A tryptophan on one of the target's helices was the most distinctive residue of the site, a patch of helix and strand where nonpolar side chains lay among charged ones. The target was an AP2/ERF domain-containing protein from Enterobacteriaceae, possibly a single domain of it, and the binder was a 63-residue minibinder.

Target sequence: MHRVNNLKNVREHKKYPNLKAGRKAFNNMFDRTLYNPDYADVTISDEFSNLTSFLDWHEQNYHEVEESKKWQLDKDILTPGSREYSPQNCMYVPPEVNQLFKSTKPGKYMKGVEASGKKFKAYCSVDGKKIFLGIYHTELEAHKEYLKWRKARLIYLSIKYKTHPKLSTALLKHANKL

Starting binder sequence: NLEELREELAEAAEEFQDAIDKLIKAYEEGDKDYDNAAEIFHDASEKLIEVLEELEEAEEEEQ

Predicted structure:
């Protein structure tokens, strides 16, 4: 798909009150697919490849939290496993939600687990801080504790963002898979 | 009843966030109250999950 940058005159700029955020999201979407190897197989729909078409969608979907926490464009939470940026696959999510869905490199043990001698520690990450959840006899026990935290966190966030039904419903759907 | 379960869910969510805040504070202060904060967090996590499951079961019965 080819990129169309078709927003050139000042009158068209006034159609987009959140133009700065929208242009940044548009550019970041293309930069990821062009330069990030993890995105090499990700495509961009015709609608999202055209700046004004993207901005029309952006203005209907963008939210900014009062404390300057900007919501981020995401293609994976609404439609897990998707390899395309499109109006059907994407939504804006707050940073704390995006953090919860960041890919991590595979480790030696299941997610949220570290060895501790012959036992296993469970941990999670909140606000960039590594939080110890307990120590257990088996890797599976430690992993189940991590999954309890993840499920509880998803439920909590679904309630916190209940005024955004698309996000809230998606978060609850993810929680119920656990 | 559904209204009571929705109120319980909101309360459980608040307790869960309070437990996280306490656990972060204990982490920053270097383990003084860490074991207690971890226990409160485990209990808050289980309560939130249990109340949601009860609400979802009650909602399905109303269908």
């Amino acid at each position: 798909m080819h990129r169309v940058n078709n927003l050139k005159n000042v009158r068209e700029h006034k159609k987009y009150p959140n133009l700065k955020a929208g242009r940044k999201a548009f550019n970041n979407m293309f930069d990821r697919t062009l330069y990030n190897p993890d995105y090499a197989d990700v495509t961009i729909s015709d609608e999202f490849s055209n700046l004004t078409s993207f901005l029309d969608w952006h203005e209907q979907n963008y939210h900014e939290v009062e404390e300057s926490k900007k919501w981020q464009l995401d293609k994976d939470i609404l439609t897990p496993g998707s390899r395309e940026y499109s109006p059907q696959n994407c939504m804006y999510v707050p940073p704390e939600v995006n953090q919860l869905f960041k890919s991590t490199k595979p480790g030696k043990y299941m997610k949220g687990v570290e060895a501790s001698g012959k036992k296993f520690k469970a941990y999670c990450s909140v606000d960039g801080k590594k939080i110890f959840l307990g120590i257990y006899h088996t890797e599976l026990e430690a992993h189940k504790e991590y999954l309890k935290w993840r499920k509880a966190r998803l439920i909590y966030l679904s309630i916190k963002y209940k005024t955004h039904p698309k996000l809230s419903t998606a978060l609850l759907k993810h929680a119920n898979k656990l | 009843n559904l209204e009571e379960l929705r109120e319980e869910l909101a309360e459980a969510a608040e307790e869960f966030q309070d437990a996280i805040d306490k656990l972060i504070k204990a982490y920053e202060e270097g383990d003084k109250d860490y074991d207690n904060a971890a226990e409160i967090f485990h209990d808050a996590s289980e309560k939130l999950i249990e109340v949601l499951e009860e609400l979802e079961e009650a909602e399905e019965e109303e269908q």

Every structure and binding outcome here was a computer prediction, and none was measured.

The binder met the site with two helices. From the first, Phe16 lay against the target's Ala152, Arg153 and Tyr156. From the second, Phe41 met the target's Trp149 and Leu133, and Leu48 met Ala152, Ile155 and Tyr156. Each round made one mutation in the working design, the best binder up to that point.

With Ser45Arg, predicted binding improved. Ser45, on the binder's second helix, had only grazed the target's Ala152. Arginine lay along Lys148 and Ala152 and formed a salt bridge with Glu145, which probably outweighed having the positive Lys148 nearby. Elsewhere, the binder's Gln17 gained a hydrogen bond to Arg153. The binder gave up the hydrogen bond from its His42 to Glu145, the salt bridge from its Glu46 to Lys148, and the contact from its Ile24 to Val126. Arg45 entered the working design.

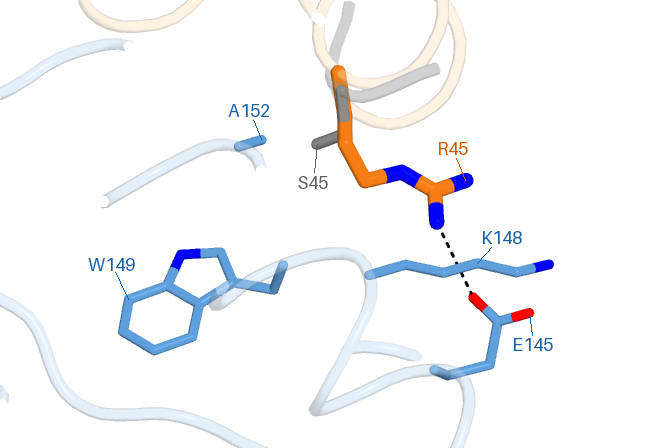
Ser45Arg beside the target's Glu145, Lys148, Trp149 and Ala152, with the old side chain gray, the new one orange and target residues blue. Only one of the repeated predictions is pictured each time, with dashes for its possible hydrogen bonds; the text follows the consensus of the predictions, so the two can differ.

Ala38Leu was likely an improvement. Ala38, also on the second helix, had made no consistent contact, whereas leucine reached Phe132 and Leu133 on a target strand. The larger side chain presumably buried nonpolar surface that a methyl group could not cover. Leu38 was carried forward alongside Arg45.

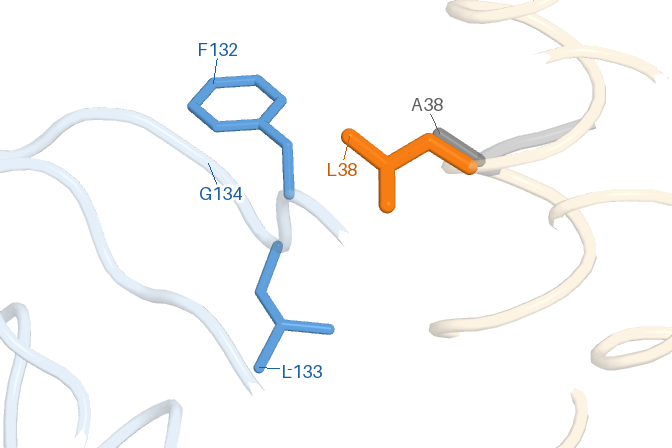
Ala38Leu with the target's Phe132, Leu133 and Gly134.

The Leu52Val mutation was predicted to spare affinity for the target. Farther along the second helix, leucine had touched the target's Ile155 and Leu172, and the shorter valine kept only Ile155. The Leu172 contact seemed to add little. The working design kept Leu52.

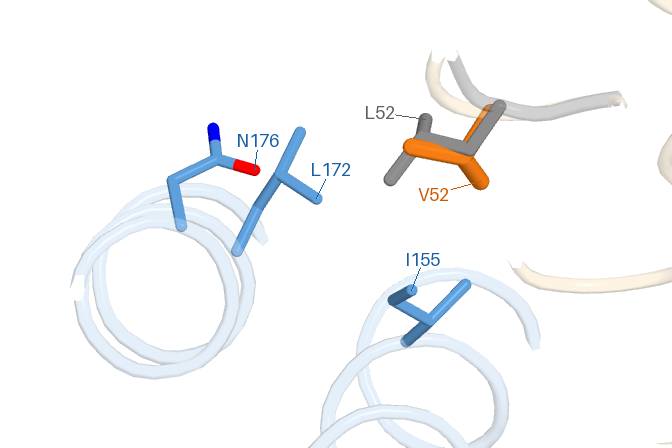
Leu52Val with the target's Ile155, Leu172 and Asn176.

With Phe41Trp, modelled binding weakened sharply. Both rings rested against the target's Leu133 and Trp149, so the contacts did not explain the loss. The larger indole may have fitted poorly in a space suited to a phenyl ring. Phe41 stayed.

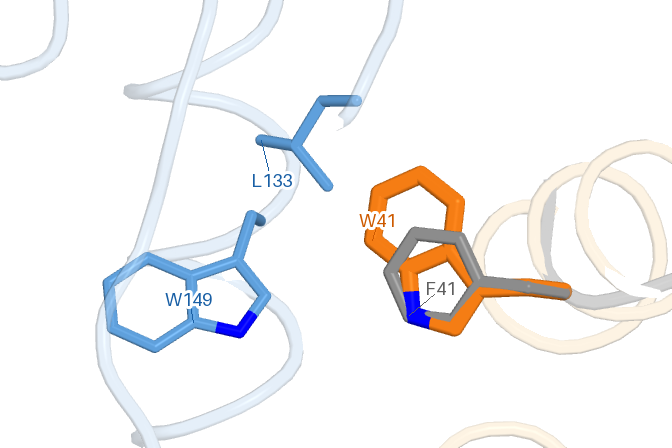
Phe41Trp with the target's Leu133 and Trp149.

Arg45His was likely a major setback. Arginine had bridged to the target's Glu145 while lying against Lys148 and Ala152, but the histidine variant could not be placed reliably on the target. Histidine is shorter and mostly uncharged at neutral pH, so it probably could not stand in for arginine. Arg45 was retained.

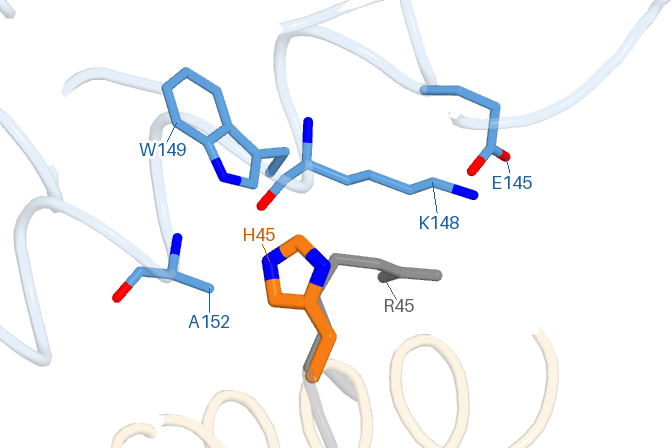
Arg45His, laid onto the working design's pose, with the target's Glu145, Lys148, Trp149 and Ala152.

The Glu28Gln mutation compromised predicted affinity for the target. Glu28, on the first helix, had rested against the strand residue Lys129 and formed a salt bridge with it. Glutamine, similar in size but neutral, only brushed that target lysine. This suggested that the negative charge held the pair together, and Glu28 was kept.

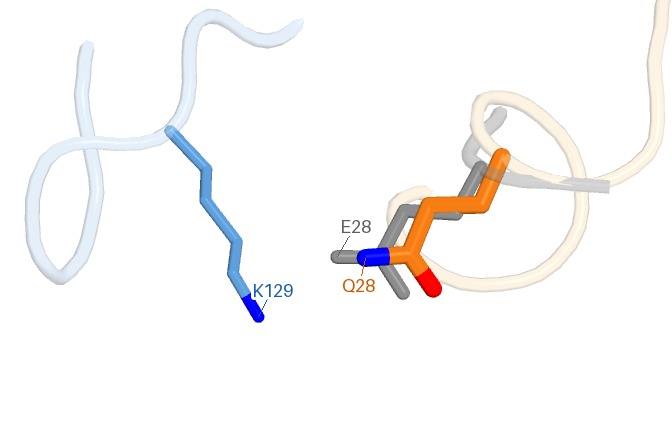
Glu28Gln with the target's Lys129.

With Glu56Leu, computed binding held steady. Near the end of the second helix, glutamate had hydrogen-bonded to the target's Asn176, which leucine scarcely reached. The binder's Glu28 also lost its close packing against Lys129. The hydrogen bond appeared dispensable, perhaps because water can satisfy polar groups at an interface's edge. The mutation was not adopted.

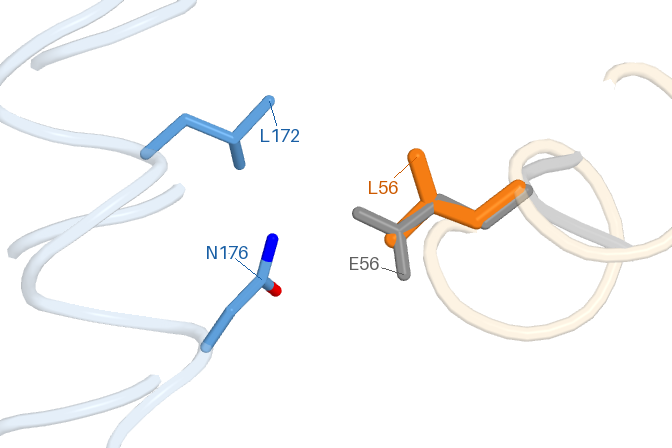
Glu56Leu with the target's Leu172 and Asn176.

Gln17Asn was likely a large setback. On the first helix, Gln17 had hydrogen-bonded to the target's Arg153 and leaned on Tyr156. Asparagine, one methylene shorter, still touched Tyr156 but bonded to it in place of Arg153. The amide apparently needed glutamine's reach, and asparagine's weaker tendency to form helices may have added to the cost. Gln17 remained.

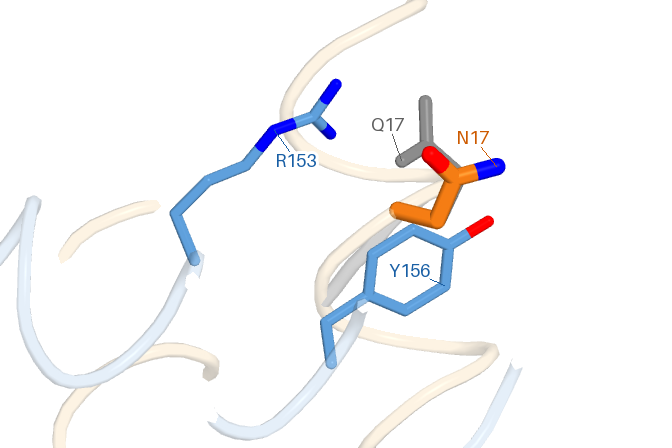
Gln17Asn with the target's Arg153 and Tyr156.

The Arg45Ala mutation lowered expected affinity for the target. Alanine lost the salt bridge to Glu145 and the contact with Lys148, and hardly met Ala152. As in the starting design, the binder's His42 hydrogen-bonded to Glu145 and its Glu46 paired with Lys148. These neighbors seemed to compensate only in part, and the working design kept arginine.

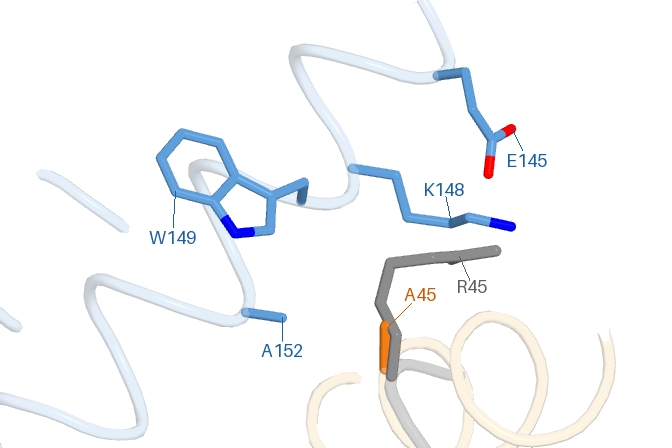
Arg45Ala with the target's Glu145, Lys148, Trp149 and Ala152.

With Leu48Phe, predicted binding weakened greatly. Leucine, on the second helix, had sat against the target's Ala152, Ile155 and Tyr156. Phenylalanine lost Tyr156, and the binder shifted on the target. Its Leu9 and Ala13 left Ile159 for Ile155, Ala13 also met Ala152, and Phe16 came off Arg153. The ring was probably too bulky to be accommodated in the original pose. Leu48 stayed.

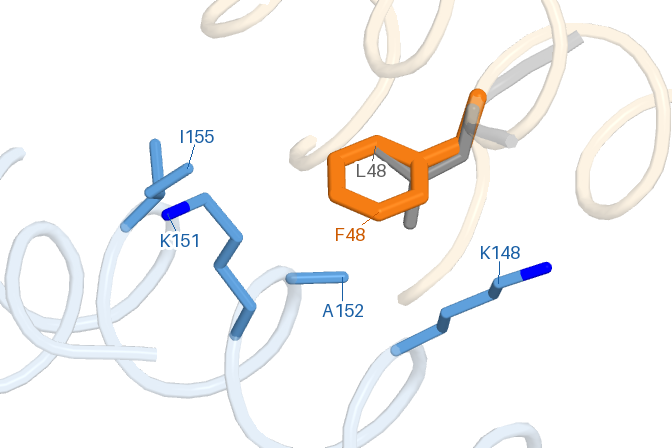
Leu48Phe, with the old binder laid onto the new pose, beside the target's Lys148, Lys151, Ala152 and Ile155.

Gln17Trp was likely a severe setback. Tryptophan lay against the target's Arg153 and Tyr156 but lacked glutamine's hydrogen bond to Arg153. The binder's Tyr34 also lost its packing against Phe132, and its Leu48 drew away from Tyr156. Both replacements for Gln17 had given up the Arg153 bond, which suggested that extra nonpolar surface was no substitute for a well-placed amide. Glutamine was retained.

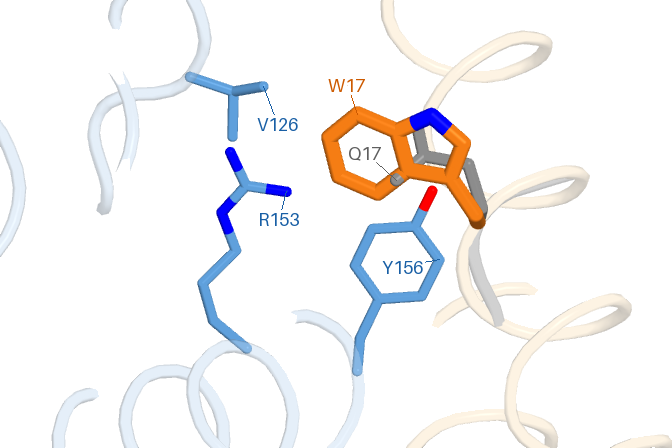
Gln17Trp with the target's Val126, Arg153 and Tyr156.

The Leu9Val mutation left modelled affinity for the target about the same. Early in the first helix, leucine and valine each touched the target's Ile159, so a smaller nonpolar side chain seemed sufficient. With nothing gained, the working design kept Leu9.

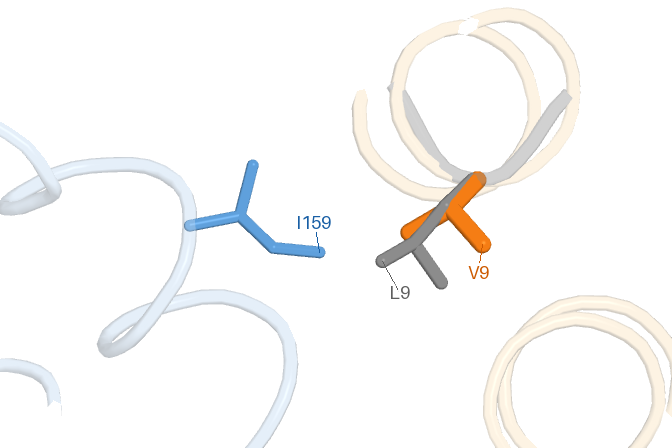
Leu9Val with the target's Ile159.

With Leu48Trp, expected binding fell steeply. Where leucine had nestled against the target's Ala152, Ile155 and Tyr156, tryptophan left the binder without a trustworthy placement. Together with the phenylalanine result, this pointed to a tight space with no room for an aromatic ring. Leu48 was kept.

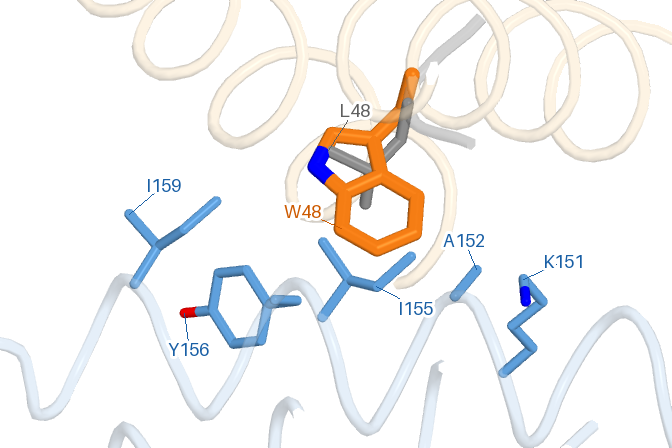
Leu48Trp, laid onto the working design's pose, with the target's Lys151, Ala152, Ile155, Tyr156 and Ile159.

Arg45Lys was likely a setback. Lysine preserved the salt bridge with the target's Glu145 and the contacts with Lys148 and Ala152, so the pairings alone did not account for the drop. Arginine's longer reach and flat guanidinium group may have met the carboxylate with better geometry. Arg45 remained in place.

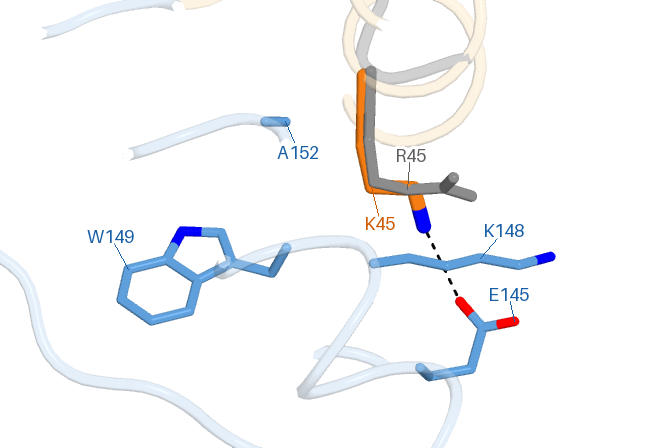
Arg45Lys with the target's Glu145, Lys148, Trp149 and Ala152.

The Leu52Phe mutation was computed to spare affinity for the target. Phenylalanine kept leucine's contacts with the target's Ile155 and Leu172 and added Asn176, while the binder's Glu53 formed a salt bridge with Lys151. These additions brought no clear benefit. Since valine had also been tolerated, the position appeared roomy and undemanding. Leu52 stayed.

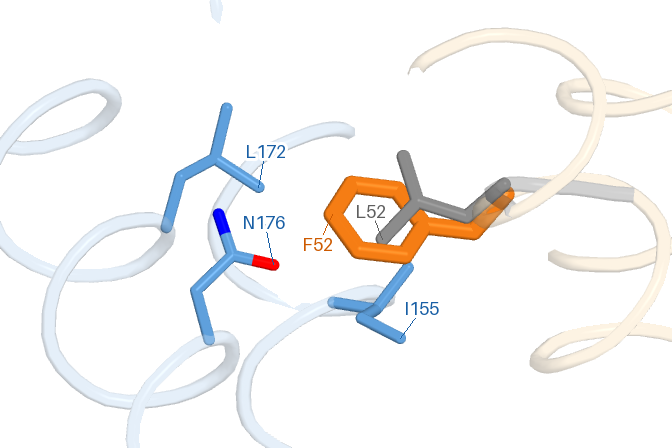
Leu52Phe with the target's Ile155, Leu172 and Asn176.

With Leu38His, predicted binding weakened. Leucine had covered the target's Phe132 and Leu133. Histidine hydrogen-bonded to the backbone of both but kept side-chain packing only with Leu133, and the binder's Tyr34 lost both its packing against Phe132 and its bond to that residue's backbone. The new polar contacts seemed to come at the expense of better ones. Leu38 was retained.

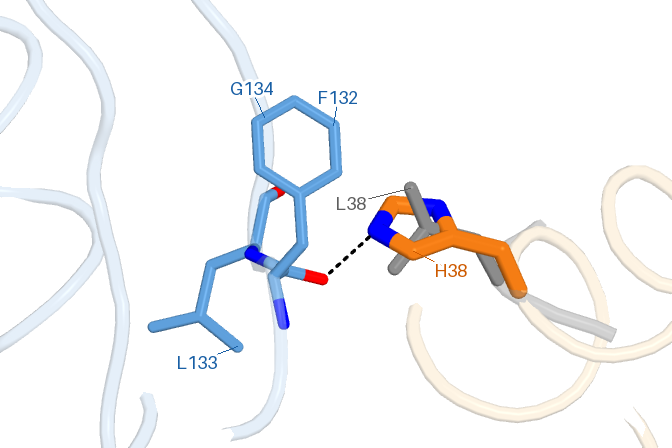
Leu38His with the target's Phe132, Leu133 and Gly134.

The Arg45Leu mutation was likely a major setback. Arginine had paired with the target's Glu145 and lain along Lys148 and Ala152, whereas the leucine variant found no dependable pose. Missing charge could not be the whole reason, because alanine had cost less. Like histidine, leucine may have crowded the site and obstructed neighboring polar contacts without supplying a salt bridge. The working design was unchanged.

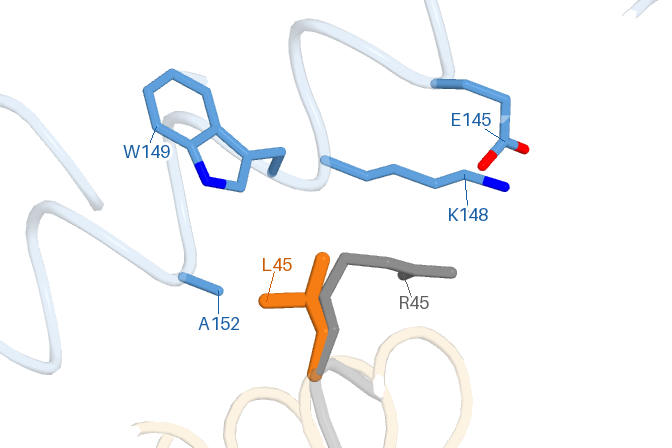
Arg45Leu, laid onto the working design's pose, with the target's Glu145, Lys148, Trp149 and Ala152.

The best design overall carried Ser45Arg and Ala38Leu. It was predicted to bind far better than the starting design, and its interface was modelled with confidence.

Final binder sequence: NLEELREELAEAAEEFQDAIDKLIKAYEEGDKDYDNALEIFHDAREKLIEVLEELEEAEEEEQ

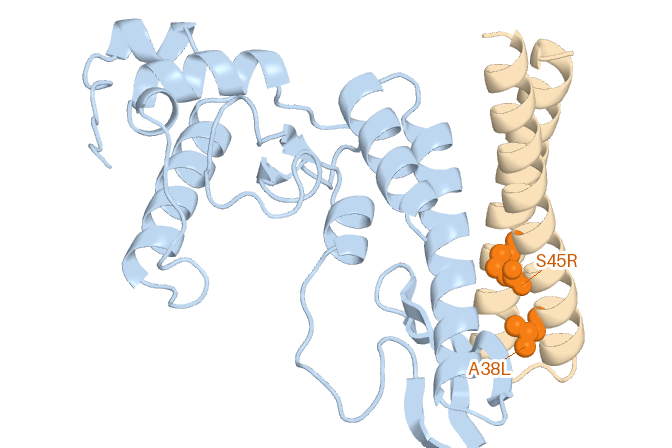
The whole final complex, with the target pale blue, the binder pale orange, and the side chains from Ser45Arg and Ala38Leu as orange spheres.

For this target, the predictions favored a closely fitted nonpolar core on the binder's second helix: Leu38 against the target's Phe132 and Leu133, Phe41 against Leu133 and Trp149, and Leu48 against Ala152, Ile155 and Tyr156. Around that core they favored specific polar partners: Arg45 for the target's Glu145, Gln17 for Arg153, and a negative charge at binder position 28 for Lys129. The binder's Phe16, Tyr34 and His42 also sat in the interface but were never varied, so their contribution was untested. Binder positions 9, 52 and 56 accepted the replacements tried, with little predicted gain or loss.

The changes to avoid in the binder, by these predictions, were aromatic rings at position 48, a larger ring at 41, a shorter or bulkier side chain at 17, a neutral amide at 28, and alanine or histidine at 38. At position 45, every alternative tried fell short of arginine, even lysine, with histidine and leucine the most costly. Added size was favored where it reached uncovered target surface or an opposite charge, and disfavored where the fit already appeared snug.